Mutational analysis of a minibinder against an actinomycete lipoprotein

An arginine on a β-strand marks the binding site of the target, a periplasmic or secreted lipoprotein from Actinomycetes. The site combines strands bearing basic and hydrophobic side chains with a neighbouring helix, and a 71-residue minibinder meets it with two helices and the loop between them. All structures and binding effects described here are predicted by computation, and none is an experimental observation.

Target sequence: MSPAVPTGLSGAAVAKALERGGFEYVSTRGSHAKYRSGERTAIVPLHRSLAPGTLRSILRQANWTVDDLQAHLK

Starting binder sequence: NRMRRRIERQIELYVELIYGIAKENKLSLEEKEKVFKELLEFLKEDFGENFTKEDEKEFKRKFEKVVKELQ

Each step mutates the template, meaning the best binder up to that point, and is judged against it. All mutations are in the binder.

Step 1 makes E38I in helix 2, where the glutamate rests against target R29 and hydrogen-bonds to target H32. The variant is predicted to bind far better and becomes the template. I38 gives up the hydrogen bond but lies across target R29, G30 and H32. Elsewhere, binder D46 gains a hydrogen bond to target T41, and binder V35 draws away from target H32. A compact, branched side chain may fit well beside the glycine, which leaves its backbone accessible.

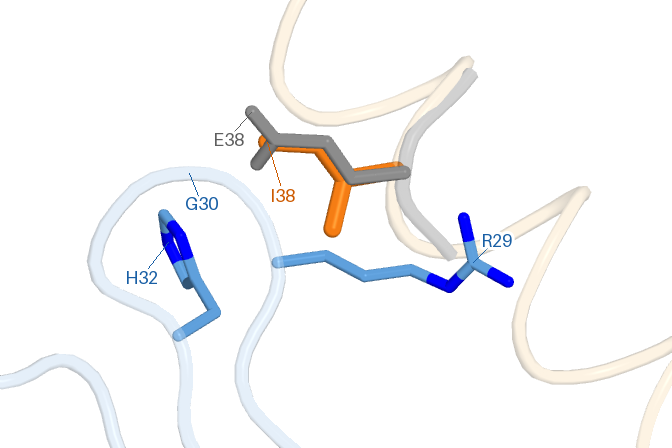
E38I, with the old side chain in gray, the new one in orange, and target R29, G30 and H32 in blue. In every panel, a dashed line is a polar contact in that particular model; some don't hold up in repeat predictions, and the text doesn't count them.

Step 2 makes R2K+I38E, changing a helix 1 arginine that pairs with target E39 and the isoleucine lying on target R29, G30 and H32. The predicted effect on binding is a large reduction, and the template stands. K2 finds no lasting partner, while E38 recovers its bond to target H32 but leaves G30. Reversing step 1 could account for the loss, so the cost of R2K is unknown.

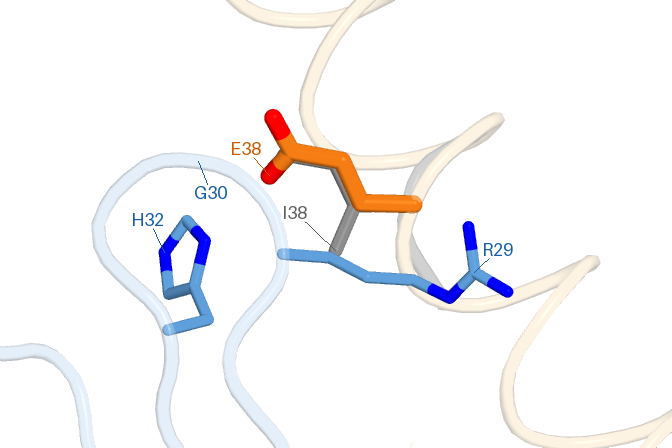
I38E beside target R29, G30 and H32.

Step 3 makes L17A+E45V. L17 in helix 1 touches target I43 and S57, and E45 in helix 2 forms salt bridges with target R29 and K34. Introducing the pair sharply decreases predicted affinity, and it is discarded. The variant cannot be placed reliably on the target, so its contacts are unknown. It plausibly loses both hydrophobic packing and charge pairing.

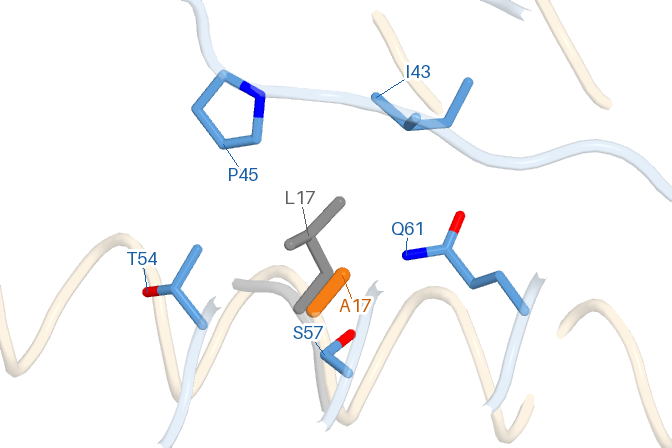
L17A among target I43, P45, T54, S57 and Q61.

Step 4 makes I38M+D46Q. I38 covers target R29, G30 and H32, while D46, further along helix 2, pairs with target K34 and R36 and hydrogen-bonds to T41. This is expected to be a far worse binder and is not kept. No dependable binding geometry emerges, and this step alone cannot divide the blame between the longer methionine and the lost charge.

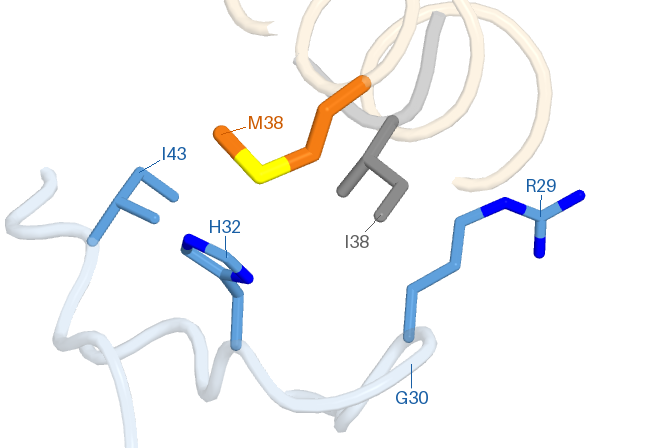
I38M with target R29, G30, H32 and I43.

Step 5 makes I38D, putting a short acid where the isoleucine meets target R29, G30 and H32. The modelled interface binds about as well as before, and the template keeps I38. D38 touches target R29 and H32 and hydrogen-bonds to the histidine, much as glutamate does, so the contacts do not explain why it fares better than glutamate. Hydrophobicity is apparently not required here, and short length may be the useful trait that aspartate shares with isoleucine.

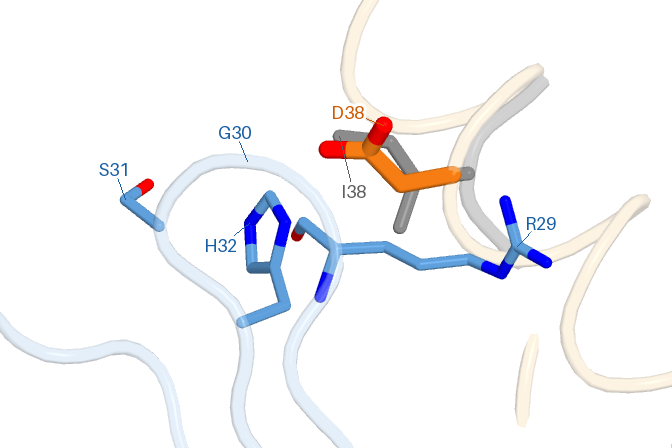
I38D next to target R29, G30, S31 and H32.

Step 6 makes E24V+L39F. E24, in the binder's loop, touches target A51, and L39 in helix 2 rests on target I43. The variant is predicted to bind far worse and is dropped. V24 still meets target A51, and F39 reaches target H32 as well as I43. Binder F42 and E45 gain hydrogen bonds to target K34 and S27 respectively, but binder I38 loses target H32 and binder D46 loses target T41. The new ring may crowd I38, or the loop may need its acid.

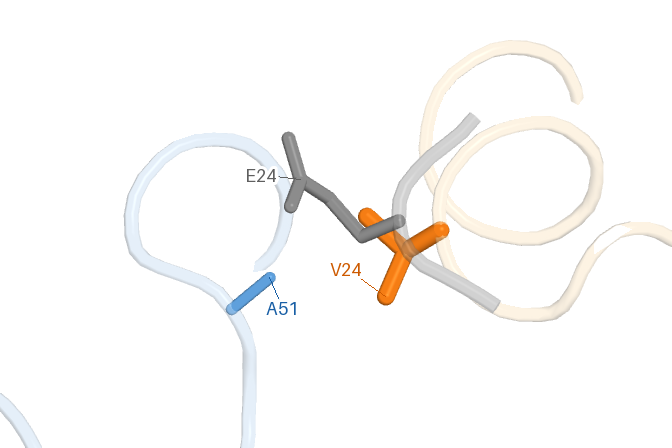
E24V beside target A51.

Step 7 makes V35L+F42Y in helix 2. V35 only grazes target H32, whereas F42 sits among target R29, H32, K34 and I43. The computed effect on binding is roughly neutral, and neither mutation is retained. L35 now rests on target H32, and Y42 hydrogen-bonds to the backbone of target R29 and H32 while staying against K34 and I43. These gains may be offset as binder L17 parts from target S57 and binder I38 from target H32.

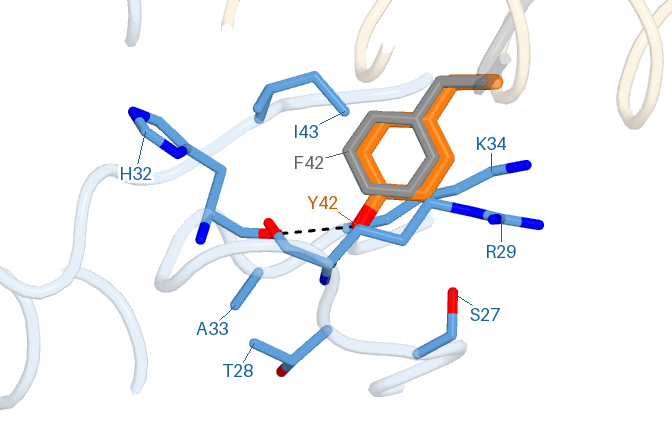
F42Y with target residues including R29, H32, K34 and I43.

Step 8 makes D46Q alone, replacing the acid that engages target K34, R36 and T41 with a longer, neutral amide. Introducing it greatly lowers predicted affinity, so D46 stays. The variant has no well-defined bound position, which suggests that a carboxylate at these two basic residues helps anchor the binder. This mutation would suffice to explain step 4, leaving the effect of I38M unresolved.

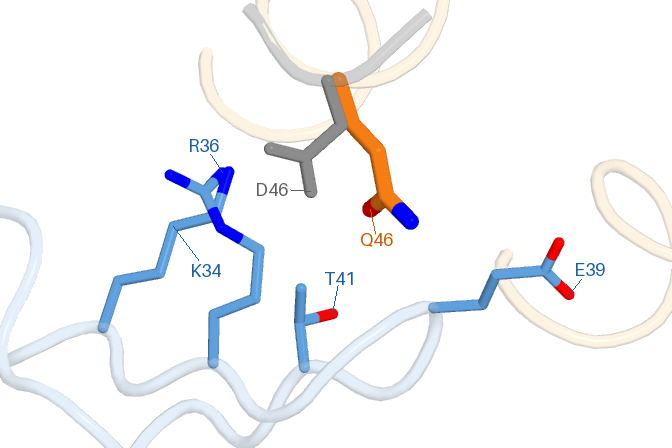
D46Q near target K34, R36, E39 and T41.

Step 9 makes E16D+E41D, shortening two acids. E16 in helix 1 lies against target R60 and forms a salt bridge with it, and E41 in helix 2 leans on target R29. The prediction is a better binder, which becomes the template. D16 keeps its salt bridge and adds a hydrogen bond to target S57, while D41 adds a salt bridge to target R29. Binder L17 gains a backbone hydrogen bond with target S57, although binder D46 loses its bond to target T41. The shorter side chains may position their charges better, but neither can be credited separately.

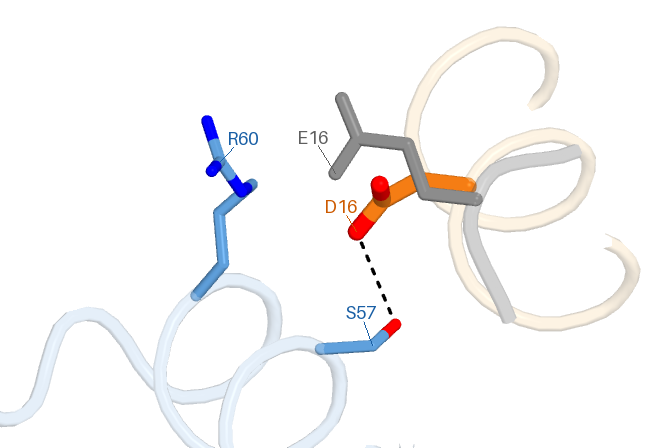
E16D with target S57 and R60.

Step 10 makes F42H+E45R, altering the ring set among target R29, H32, K34 and I43 and the acid paired with target R29 and K34. For this variant the interface is predicted to bind far worse, and the template is unchanged. The complex is too uncertain for contacts to be assigned. Arginine would likely be repelled by the basic patch, and histidine offers a smaller, more polar ring for packing.

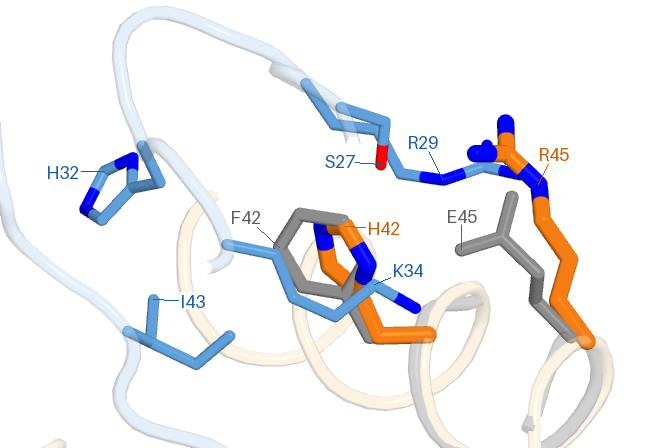
F42H+E45R laid onto the template's pose, with target S27, R29, H32, K34 and I43.

Step 11 makes Q10L in helix 1, where the glutamine only brushes target T41. The variant is predicted to bind worse and is set aside. L10 remains just as marginal a contact. Binder R6 gains a hydrogen bond to the backbone of target E39, but binder D16 and L17 both lose theirs to target S57. The cost may therefore be indirect, through a small shift of helix 1.

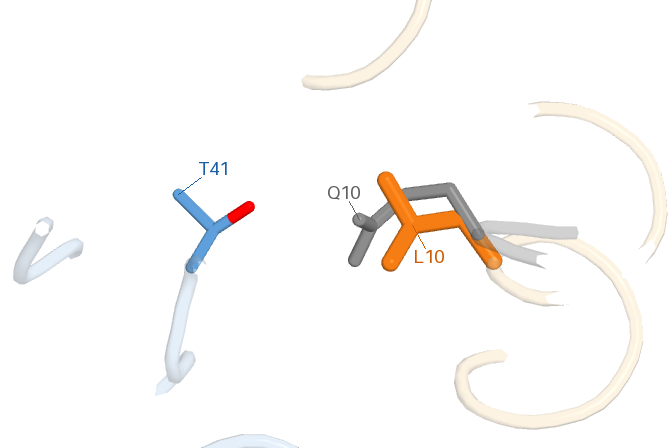
Q10L near target T41.

Step 12 makes E45V alone, at the glutamate that bridges target R29 and K34. The effect on predicted binding is a large reduction, and E45 is kept. Valine scarcely reaches either partner. Binder F42 also loses contact with target H32, and binder L17 its backbone bond with target S57. Negative charge appears important here, consistent with steps 3 and 10, and the loss in step 3 need not involve L17A at all.

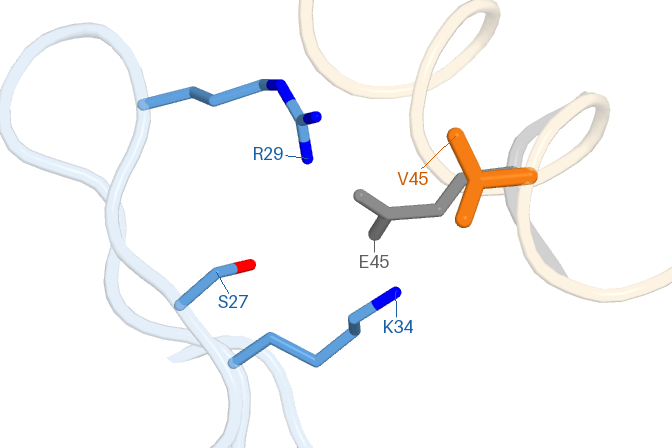
E45V with target S27, R29 and K34.

Step 13 makes E24W+F42I. In this template E24 touches target A51 and G53 and hydrogen-bonds to the backbone of G53 and T54, while F42 contacts target R29, H32, K34 and I43. Introducing both markedly decreases computed affinity, and neither is carried forward. No trustworthy arrangement of the complex results. Tryptophan may be too bulky at the start of the target helix, or isoleucine may fail to fill the space of the aromatic ring.

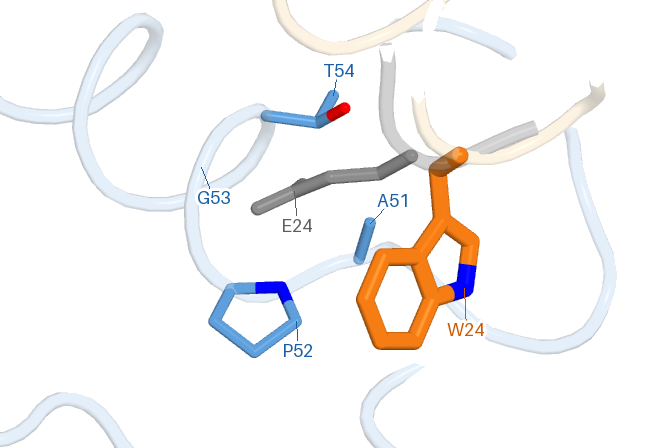
E24W beside target A51, P52, G53 and T54.

Step 14 makes E24D+L27V in the loop. E24 meets target A51, G53 and T54, whereas L27 has no persistent target contact. This is expected to be a better binder, and it becomes the template. D24 keeps target A51 and the bond to the G53 backbone, and V27 stays off the interface. Binder L17 now reaches target P45 and binder I21 reaches target T54, though binder D16 loses its bond to target S57. Acids suit the free backbone NH groups at the start of a helix, and a shorter one may let helix 1 settle closer, but L27V could also contribute by reshaping the loop.

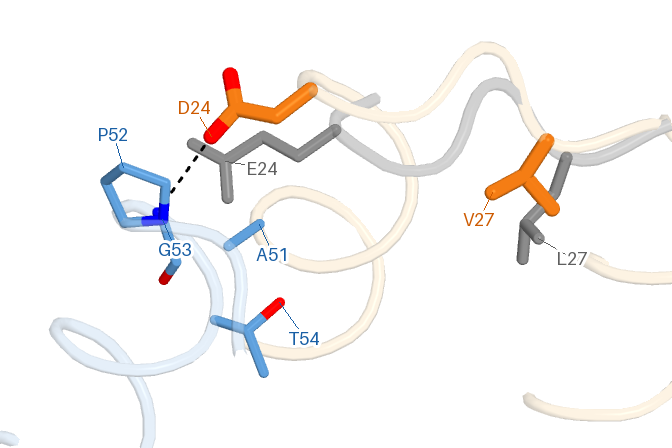
E24D+L27V with target A51, P52, G53 and T54.

Step 15 makes D16S, at an aspartate now only in faint contact with target S57 and R60. The modelled interface binds far worse, so D16 remains. S16 hydrogen-bonds to target R60, and binder I21 loses contact with target T54. These changes hardly explain so large a loss. A negative charge near the arginine may matter even without a stable salt bridge.

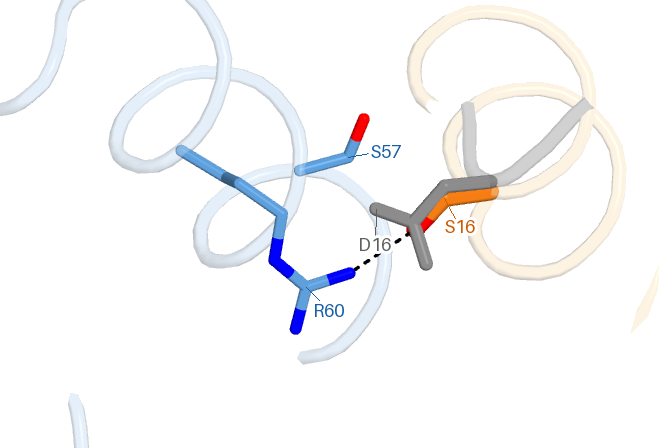
D16S near target S57 and R60.

Step 16 makes M3I+E8K, at two helix 1 positions that make no sustained contact with the target. The variant shows no clear gain or loss in predicted binding and is not adopted. Neither new side chain engages the target and the other contacts hold, as is reasonable for positions outside the interface.

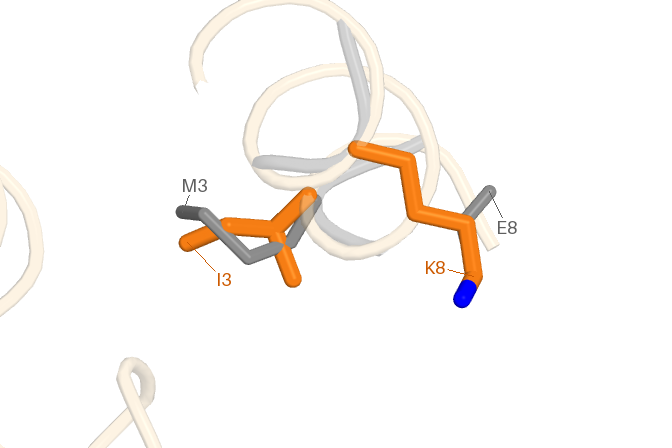
M3I+E8K, with no target residue close enough to be drawn.

Step 17 makes I38Y, placing a large aromatic ring where isoleucine lies on target R29, G30 and H32. Against the template, the computed effect is a large reduction in binding, and I38 is retained. Y38 touches the same residues, but helix 1 suffers: binder R2, L17 and I21 lose their contacts with target E39, P45 and T54, respectively. The ring may tilt the binder, in keeping with compact isoleucine and aspartate also outperforming the longer glutamate.

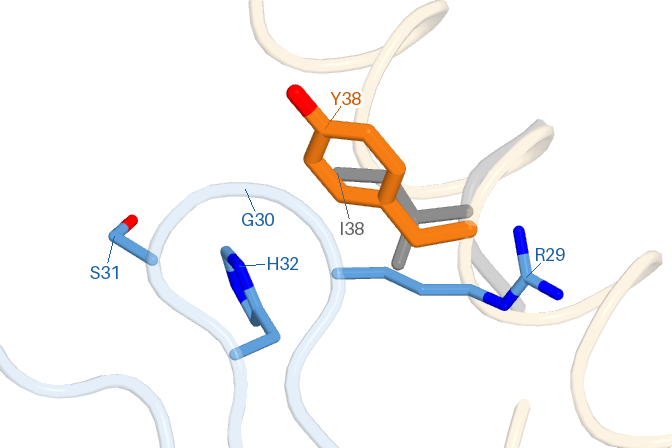
I38Y beside target R29, G30, S31 and H32.

Step 18 makes E8K alone, reversing the charge of a residue with no regular target partner. Introducing it leaves predicted affinity about the same, and the template stands. K8 likewise stays clear of the target. Binder I21 loses target T54 at no evident cost, suggesting that this contact alone does not explain steps 15 and 17.

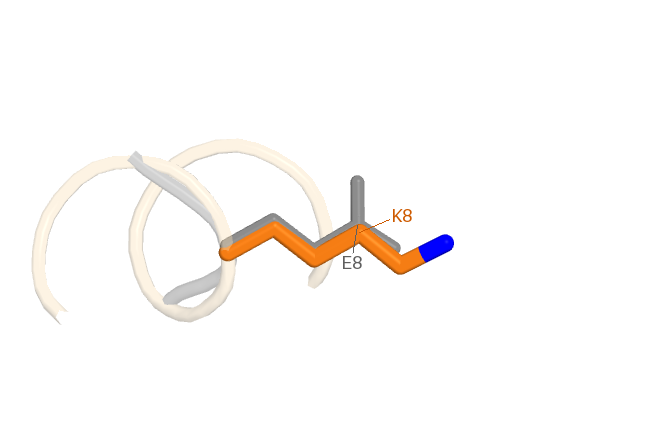
E8K, with no target residue near enough to show.

The best design overall is that of step 14, which carries E16D+E24D+L27V+I38 in place of the starting residues together with D41, or in full E16D+E24D+L27V+E38I+E41D. It is predicted to bind far better than the starting binder, and its interface is modelled with confidence.

Final binder sequence: NRMRRRIERQIELYVDLIYGIAKDNKVSLEEKEKVFKILLDFLKEDFGENFTKEDEKEFKRKFEKVVKELQ

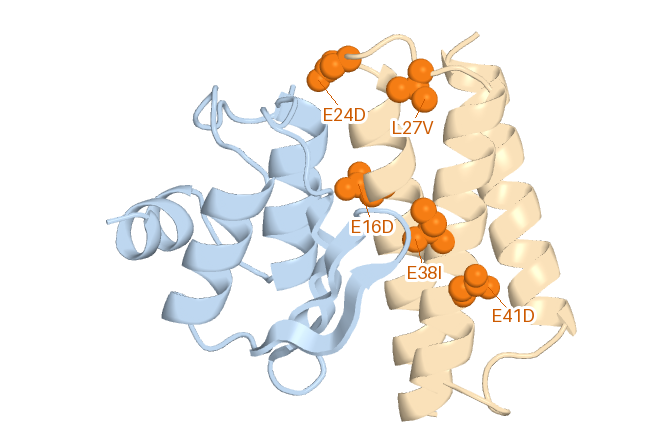
The whole final complex, with the target in pale blue, the binder in pale orange, and the side chains that differ from the start as orange spheres.

The predictions favor a binder whose helix 2 presents acids to the target's basic strands. The clearest cases are binder E45, facing target R29 and K34, and binder D46, facing target K34 and R36, with binder D41 adding a salt bridge to R29. Position 38 does best with a compact side chain, isoleucine or aspartate. Position 42 is well served by phenylalanine, and tyrosine is tolerated alongside V35L. Binder Y14, L17, I21 and L39 cover the hydrophobic patch of target I43 and P45, although none is tested alone. Toward the target helix, the predictions favor an acid at binder position 16 near target R60 and another at position 24 near target G53, with the preference for aspartate resting on paired mutations.

The changes to avoid, by the same predictions, are removing the charge at binder positions 16, 45 or 46, placing glutamate or tyrosine at 38, and placing leucine at 10. Hydrophobic residues at 24, phenylalanine at 39, and histidine or isoleucine at 42 are suspect, but appear only in combination. Positions 3 and 8 accept the substitutions tried with little change in predicted binding.